Designing a minibinder against an Aspergillus peptidase C51 domain

The starting design is a helical minibinder of 63 residues that lays its third helix across the target, a peptidase C51 domain-containing protein from Aspergillus. All structures and outcomes described here are computed, and none is measured.

Target sequence: MTDYAQPLSKVMEMTSPPPPPMTLPDMPTPAQSIPTTLEFAPHAPATTPPIPSIAAYWNNSCAGGDVQSNYCAHYLSDAFIHAGYTELSQPNQHINARCQTTARRPIRARDMWSCFWSKAQVSSRSVQRNTGWWAVFQLNESQYWGGHVAVLDSNAWVYYGTGWYPDWDQYCYQW

Starting binder sequence: SLLEFLERLLEKGLSPEEVLREIKERMPSREDRRILAYEAMRRLEAANGGEFGEEIDMSFVFN

A model of the two together, with the target as the first chain:
């Protein structure tokens, strides 16, 4: 799945001449999959749950059990739904594919992306540190059905999701 | 709006490859073409009743 060498683990900091800064992308670290007690500060906007609320429900699992763990949106869509994005759990013209369990969770990042791209308030192709929380969609131009979705805490530089594919076509949103 | 363009384009009954070609030819903005290509393919997949039986490469649209 991921061919990325993780960046920088081999820097010989203790014994050698000045090591150079590396050219590798500054990848965020994955969030722990075990639920933690986060300070839960949901905004109560009139219609859309805040992005940090999704991270609070991230547990790398699906309420219906796990039969399709290799789909990039599967477990994050479960967190979305628990955070209050209940339209994702109902029949929805934006969602073509759902898991085979009774939970019927969306399993494709492109479907999730379709729900949000035209109505996000802030849109960017990249995230800068210390700009708050982002929903990040990484779509694969060579495989029209391919994609990944994550939530990013840009202050901690931590993503919530099953993977991170920064070389794919990236769409980053706030709402 | 991009959605209005897409809806009119999809009404023509074109193949996926023809839809992508129209997007490439009609939309000057690379960013608009990317959004349109991703959403068009998603909608055509839904109308097809599932994934297409062959790989469709969208990359030419993005240039």
């Amino acid at each position: 799945m991921t061919d990325y060498a993780q960046p920088l683990s081999k820097v010989m900091e203790m014994t050698s001449p000045p090591p150079p800064p590396m050219t590798l992308p500054d990848m965020p670290t994955p969030a722990q999959s075990i639920p933690t007690t986060l300070e839960f500060a949901p905004h109560a906007p009139a219609t859309t749950p805040p992005i940090p609320s999704i991270a609070a429900y991230w547990n790398n699992s699906c309420a219906g059990g796990d039969v399709q763990s290799n789909y990039c949106a599967h477990y994050l869509s479960d967190a979305f739904i628990h955070a209050g994005y209940t339209e994702l759990s109902q029949p929805n013209q934006h969602i073509n594919a759902r898991c085979q369990t009774t939970a019927r969770r969306p399993i494709r990042a492109r479907d999730m992306w379709s729900c949000f791209w035209s109505k996000a308030q802030v849109s960017s192709r990249s995230v800068q540190r210390n700009t708050g929380w982002w929903a990040v969609f990484q779509l694969n131009e060579s495989q029209y059905w391919g994609g990944h979705v994550a939530v990013l805490d840009s202050n901690a530089w931590v993503y919530y999701g099953t993977g991170w594919y920064p070389d794919w076509d990236q769409y980053c949103y706030q709402w | 709006s991009l959605l209005e363009f897409l809806e009119r384009l999809l009404e023509k009954g074109l193949s996926p490859e023809e839809v992508l070609r129209e997007i490439k030819e009609r939309m000057p903005s690379r960013e608009d073409r990317r959004i349109l290509a991703y959403e068009a393919m998603r909608r055509l997949e839904a109308a097809n009743g599932g994934e297409f039986g062959e790989e469709i490469d969208m990359s030419f649209v993005f240039n």

On that helix, the binder's Ile35, Tyr38 and Glu39 rest against the target's Trp113, flanked by the charged Arg34, Arg42 and Glu45. Leu2 and Leu3, in the binder's first helix, cover the target's Trp117, while Phe52 and Met58 lean on its Tyr144. Each candidate is compared with the baseline, the best design so far. Swaps are always in the binder, and the residues they touch belong to the target.

Candidate 1. The swaps are Arg42 to Asn in the third helix and Gly53 to Ile in the following loop. Arg42 hydrogen-bonds to Asn96, Ser114 and the backbone of Gln93 and His94; Gly53 has no lasting contact. The candidate ranks higher and becomes the baseline. Asn42 keeps bonds to His94, Asn96 and Ser114 and adds Asp111, while Ile53 makes no steady contact. A short, neutral side chain may suit this polar site, though the credit cannot be divided.

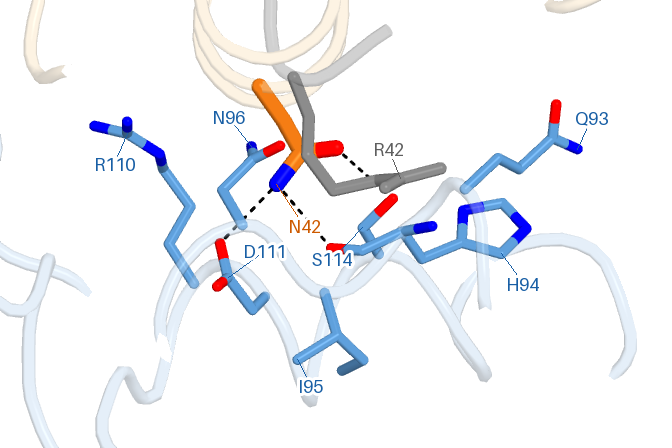
Arg42 to Asn near His94, Asn96, Asp111 and Ser114, with the old side chain gray, the new one orange and target residues blue. Throughout, dashed lines are the polar contacts of just the one model drawn; the text counts only contacts that most of the models share.

Candidate 2. Glu39 to Arg comes with Glu45 to Asp. Glu39 lies against Trp113 and Trp117 and hydrogen-bonds to Ser114 and Trp117; Glu45 forms salt bridges with Arg108 and Arg110. This is a much poorer predicted binder, with no reliable placement on the target. Reversing one charge and shortening the reach of the other could each be responsible.

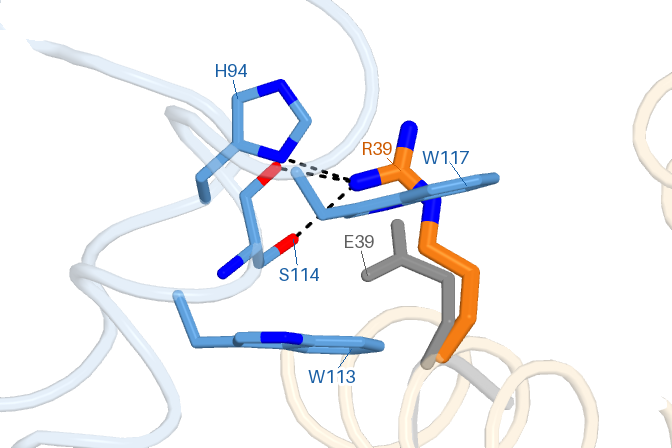
Glu39 to Arg beside the target's Trp113, Ser114 and Trp117.

Candidate 3. Glu45 to Trp replaces the acid that pairs with Arg108 and Arg110, close to the like-charged Asp111. The candidate ranks far lower, and its position on the target is uncertain. A bulky, neutral ring cannot form salt bridges and probably fits poorly among these charges.

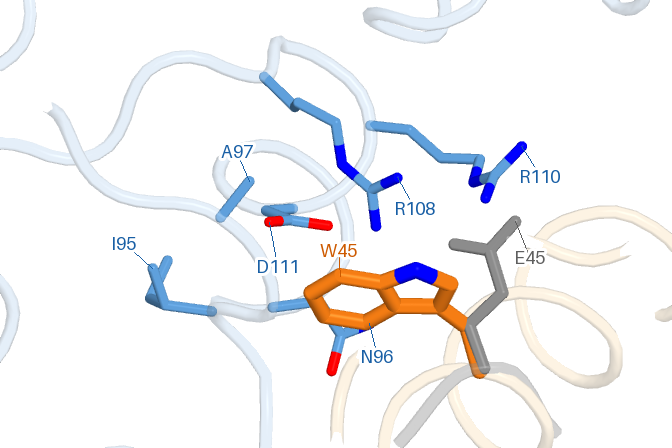
Glu45 to Trp, overlaid on the baseline's pose, near the target's Arg108, Arg110 and Asp111.

Candidate 4. Arg34 to Lys is paired with Phe52 to Ile. In the baseline, Arg34 forms a salt bridge with Asp169, and Phe52 rests on Tyr144. The result is a better predicted binder, and both swaps are kept. Lys34 bridges Glu141 as well as Asp169, and Ile52 settles against Arg108 and Trp145. The binder's Tyr38 and Met41 now pack against Tyr144, perhaps using room the phenyl ring leaves. Either swap could account for the gain.

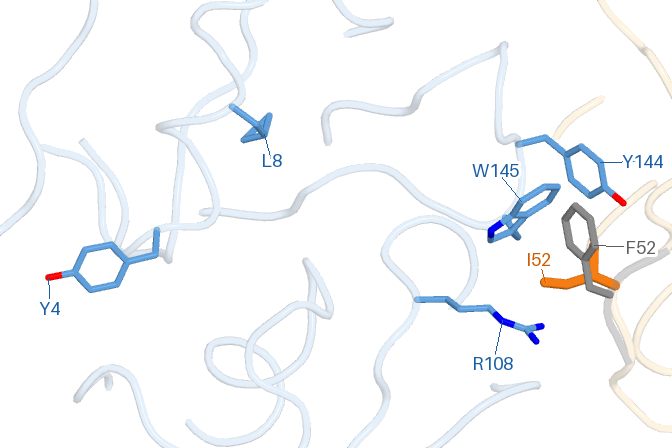
Phe52 to Ile among the target's Arg108, Tyr144 and Trp145.

Candidate 5. Leu3 to Phe changes a first-helix residue that sits against Trp117. The candidate falls far below the baseline in rank. Phe3 only grazes the tryptophan, which suggests that a flat, rigid ring cannot follow this surface as leucine does.

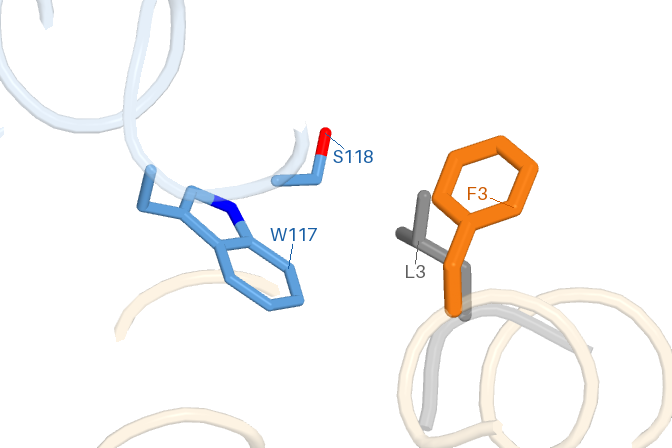
Leu3 to Phe next to the target's Trp117 and Ser118.

Candidate 6. Two loop residues shrink, Ile52 to Val and Ile56 to Gly. Ile52 contacts Arg108 and Trp145, while Ile56 just brushes Tyr144. The pair ranks much lower. Val52 shifts to Tyr144, Gly56 makes no steady contact, and the binder's Tyr38 loses its packing on Tyr144. Lost contact at position 52 and a floppier loop from glycine are both plausible causes.

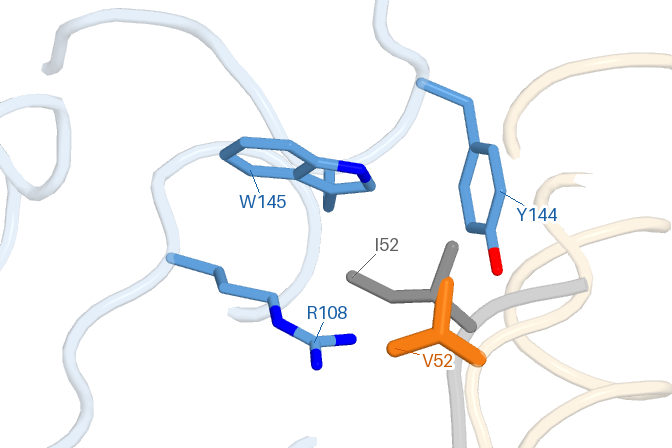
Ile52 to Val near the target's Arg108, Tyr144 and Trp145.

Candidate 7. Tyr38 to Leu accompanies Glu39 to Val. Tyr38 nestles among Trp113, Leu139, Tyr144 and Tyr171, hydrogen-bonding to Asp169 and the Glu141 backbone; Glu39 bonds to Ser114 and Trp117. The candidate is a far poorer predicted binder and finds no dependable pose. Neither new side chain can hydrogen-bond, which likely matters at the center of the interface.

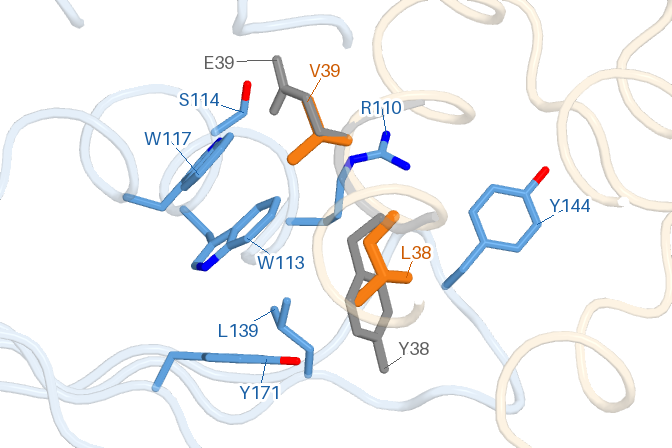
Tyr38 to Leu and Glu39 to Val, overlaid on the baseline's pose, near the target's Trp113, Trp117 and Tyr171.

Candidate 8. Glu45 to Arg reverses the charge of a residue that pairs with Arg108 and Arg110 and now also hydrogen-bonds to Tyr144. It ranks far lower. Arg45 gains a salt bridge with Asp111 and touches Trp145, but puts positive charge beside Arg108, and the binder's Asn42 loses its bond to Asp111. The target's arginines appear to matter more here than its aspartate.

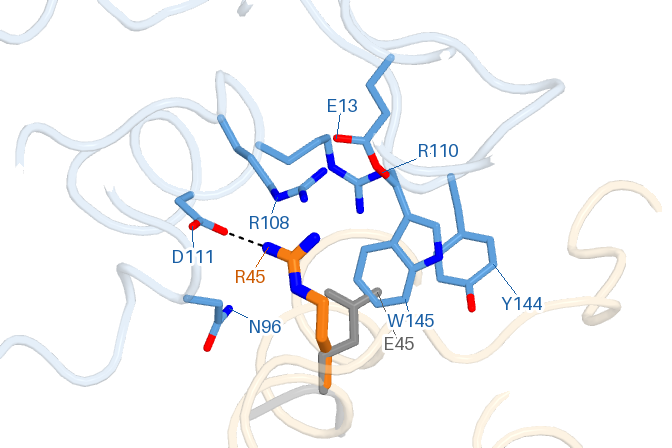
Glu45 to Arg among the target's Arg108, Arg110, Asp111 and Trp145.

Candidate 9. Glu39 to Ile is tried alone, at the residue that lies on Trp113 and Trp117 and bonds to Ser114 and Trp117. A much poorer predicted binder results. Ile39 still touches both tryptophans, but the hydrogen bonds vanish, as does the binder's Asn42 bond to Ser114. Despite its aromatic surroundings, this position seems to need glutamate's polar tip.

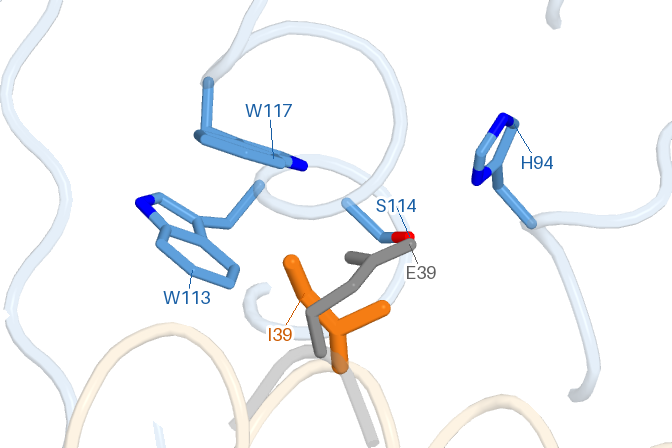
Glu39 to Ile against the target's Trp113, Ser114 and Trp117.

Candidate 10. Glu31 to Asp shortens an acid early in the third helix that makes only glancing contact with Arg125. The candidate ranks higher and takes over as the baseline. Asp31 forms a salt bridge with Arg125. The charge is unchanged, so the gain probably comes from a shorter, less mobile side chain holding it in the right place.

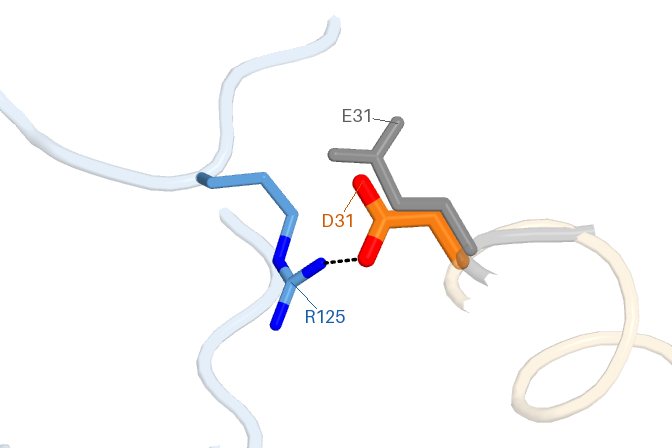
Glu31 to Asp beside the target's Arg125.

Candidate 11. Tyr38 to Ala removes the ring that sits among Arg110, Trp113, Leu139, Tyr144 and Tyr171 and bonds to Glu141 and Asp169. This is a far poorer predicted binder, and no trustworthy pose emerges. As the only swap, it points to Tyr38 as an anchor: a methyl group can neither fill the pocket nor supply the hydrogen bonds.

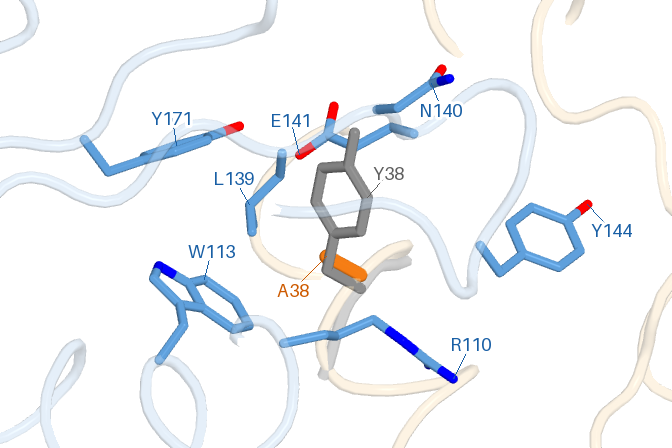
Tyr38 to Ala amid the target's Trp113, Leu139, Glu141, Tyr144 and Tyr171.

Candidate 12. The swaps are Ala46 to Gln, in the third helix, and Met58 to Ser, in the fourth. Ala46 scarcely reaches Gln93 and Asn96, and Met58 packs against Tyr144. Together they rank much lower. Gln46 makes fuller contact with both its neighbors, but Ser58 lets go of the target, and the binder's Glu45 loses its bond to Tyr144. Uncovering that tyrosine may be the cost, though neither swap is tested alone.

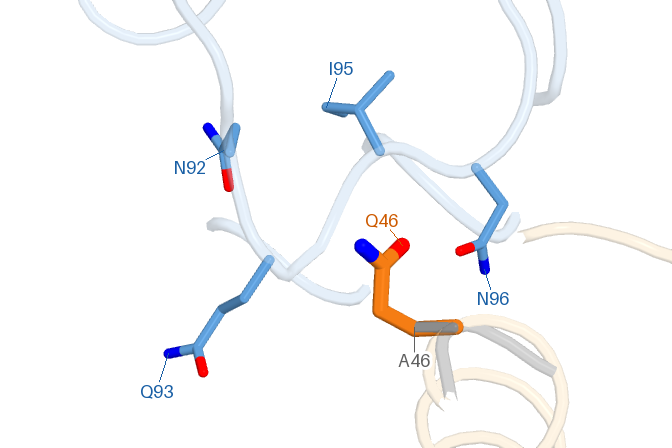
Ala46 to Gln near the target's Gln93 and Asn96, with the old binder overlaid on the new pose.

Candidate 13. Glu45 to Met goes with Gly50 to Gln. Glu45 holds Arg108, Arg110 and Tyr144, and the loop residue Gly50 bonds to Arg108 through its backbone. The candidate ranks far lower. Met45 lies against Asn96 and Tyr144 and Gln50 hydrogen-bonds to Arg108, but the salt bridges at position 45 are gone. That loss is a likely cause, although replacing glycine may also strain the loop.

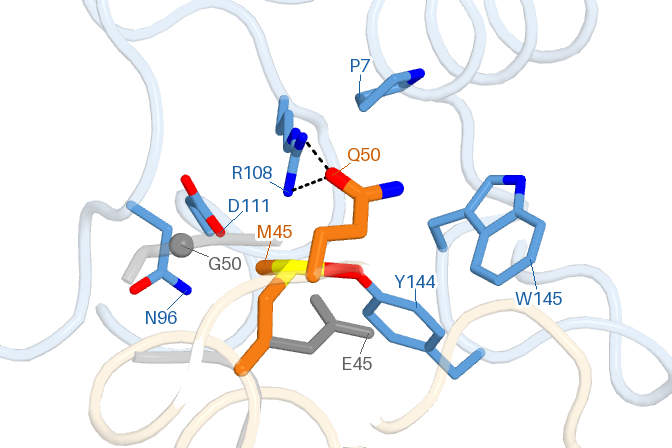
Glu45 to Met and Gly50 to Gln near the target's Asn96, Arg108 and Tyr144, with the old binder overlaid on the new pose.

Candidate 14. Glu45 to Asn puts a shorter, neutral amide in place of the partner of Arg108, Arg110 and Tyr144. The candidate is a much poorer predicted binder. Asn45 only skims Asn96, Arg110 and Tyr144. Polarity alone seems insufficient, and the swaps at this position together suggest a need for negative charge with glutamate's reach.

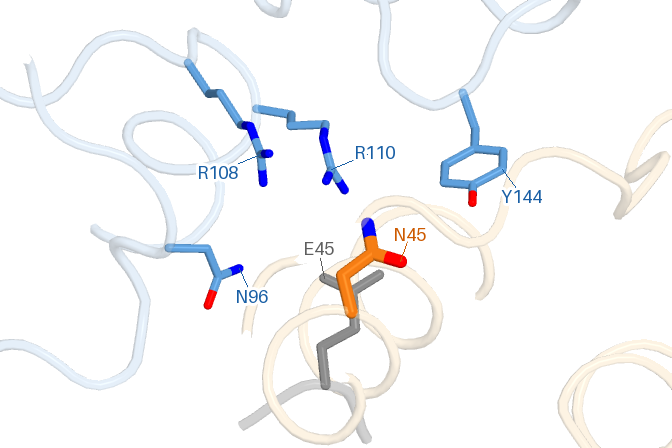
Glu45 to Asn near the target's Asn96, Arg108, Arg110 and Tyr144.

Candidate 15. Asn42 to Arg and Ile53 to Gly restore the starting residues. Asn42 bonds to His94, Asn96, Asp111 and Ser114, and the Ile53 backbone by now bonds to Tyr144. The reversal ranks far lower. Arg42 regains Gln93 but gives up Asp111, Gly53 loses its hold, and the binder's Tyr38 and Glu45 lose packing and a hydrogen bond, respectively, with Tyr144. This supports the pair from candidate 1, still without separating them.

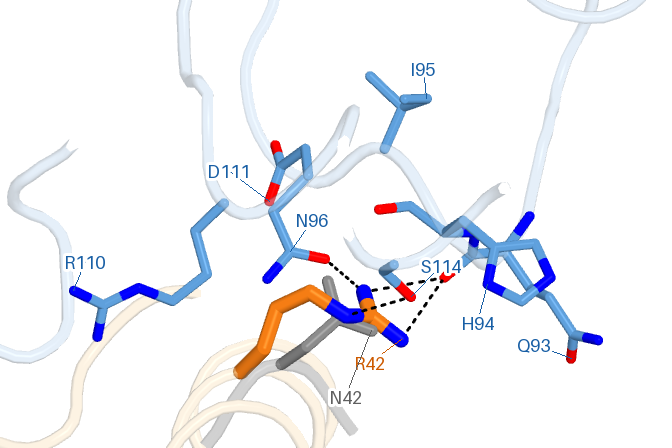
Asn42 to Arg among the target's Gln93, His94, Asp111 and Ser114.

Candidate 16. Ala46 to Tyr and Ile52 to Trp each add a large ring. Ala46 lightly touches Gln93 and Asn96; Ile52 rests on Arg108 and Trp145. This one is a poorer predicted binder. Tyr46 packs against its two neighbors and adds a backbone bond to Asn96, while Trp52 keeps Arg108 but loses Trp145. The binder's Tyr38 and Asn42 also lose packing, so the extra bulk may nudge the helix out of place.

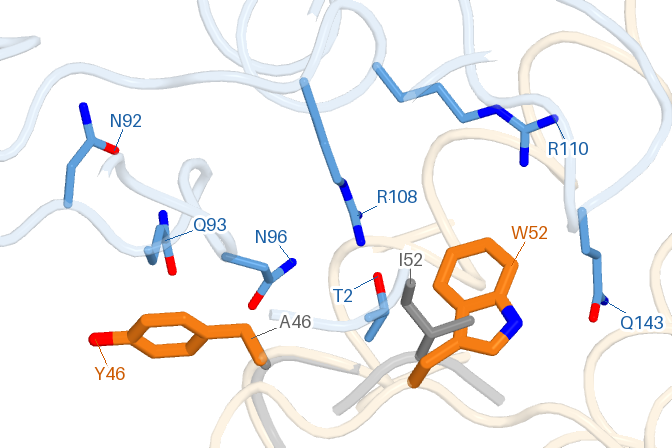
Ile52 to Trp and Ala46 to Tyr near the target's Gln93, Asn96 and Arg108.

Candidate 17. Glu39 to Ser is combined with Ile56 to Val. Glu39 bonds to Ser114 and Trp117, and Ile56 grazes Tyr144. The candidate ranks much lower. Ser39 still touches both tryptophans and bonds to Trp117, but misses Ser114, and Val56 has no steady contact. Serine may be too short to replace glutamate, though the loop swap could contribute.

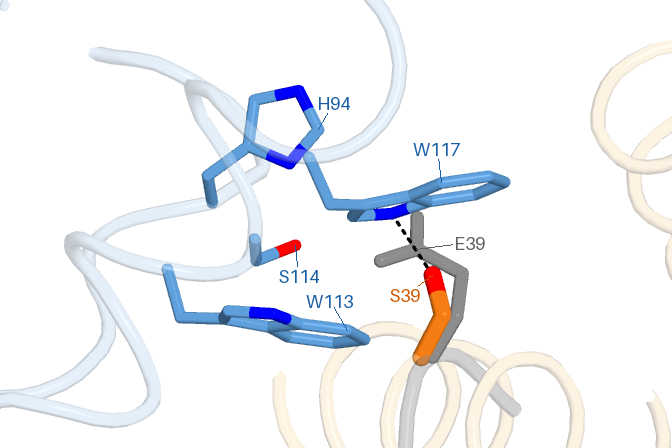
Glu39 to Ser beside the target's Trp113, Ser114 and Trp117.

Candidate 18. Tyr38 to Leu joins Glu39 to Ser, changing the residue in the pocket between Trp113 and Tyr144 and its neighbor that bonds to Ser114 and Trp117. The outcome is a far poorer predicted binder. Leu38 retains only Trp113 and Tyr144, with no hydrogen bonds, and Ser39 again misses Ser114. Both losses probably count, and new contact between the binder's Arg43 and Gln93 does not make up for them.

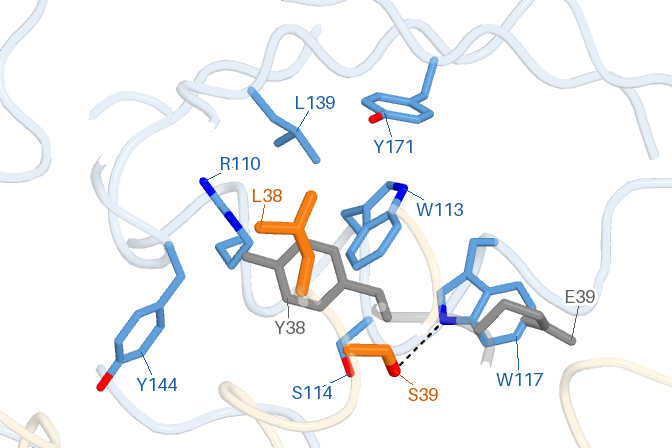
Tyr38 to Leu and Glu39 to Ser near the target's Trp113, Ser114, Trp117 and Tyr144.

The best design overall is candidate 10, which carries Glu31 to Asp, Arg34 to Lys, Arg42 to Asn, Phe52 to Ile and Gly53 to Ile. It is a far better predicted binder than the start, with a confidently modelled interface.

Final binder sequence: SLLEFLERLLEKGLSPEEVLREIKERMPSRDDRKILAYEAMNRLEAANGGEIIEEIDMSFVFN

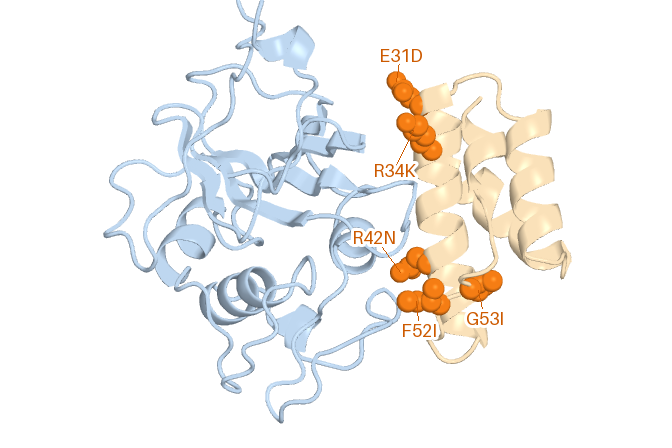
The whole final complex, with the target pale blue, the binder pale orange and the side chains that differ from the start as orange spheres.

For this target, the predictions favor a helix anchored by Tyr38, which fills the pocket around the target's Trp113 and bonds to its Glu141 and Asp169. They favor glutamate at binder position 39, reaching Ser114 and Trp117, and at 45, pairing with Arg108 and Arg110. At the edge, the binder's Asp31 suits Arg125. Lys34 facing the target's acids, Asn42 facing Asp111 and Ser114, and Ile52 and Ile53 in the loop are also favored, though their gains come in pairs. Aliphatic side chains complete the binder's surface, with Leu3 and Ile35 on Trp117 and Met41 and Met58 on Tyr144.

The predictions argue against shrinking Tyr38, removing or reversing the charge at 39 or 45, and placing an aromatic ring at 3 or, less certainly, at 52. They also warn against loosening the binder's hold on the target's Tyr144, a feature of many lower-ranked candidates.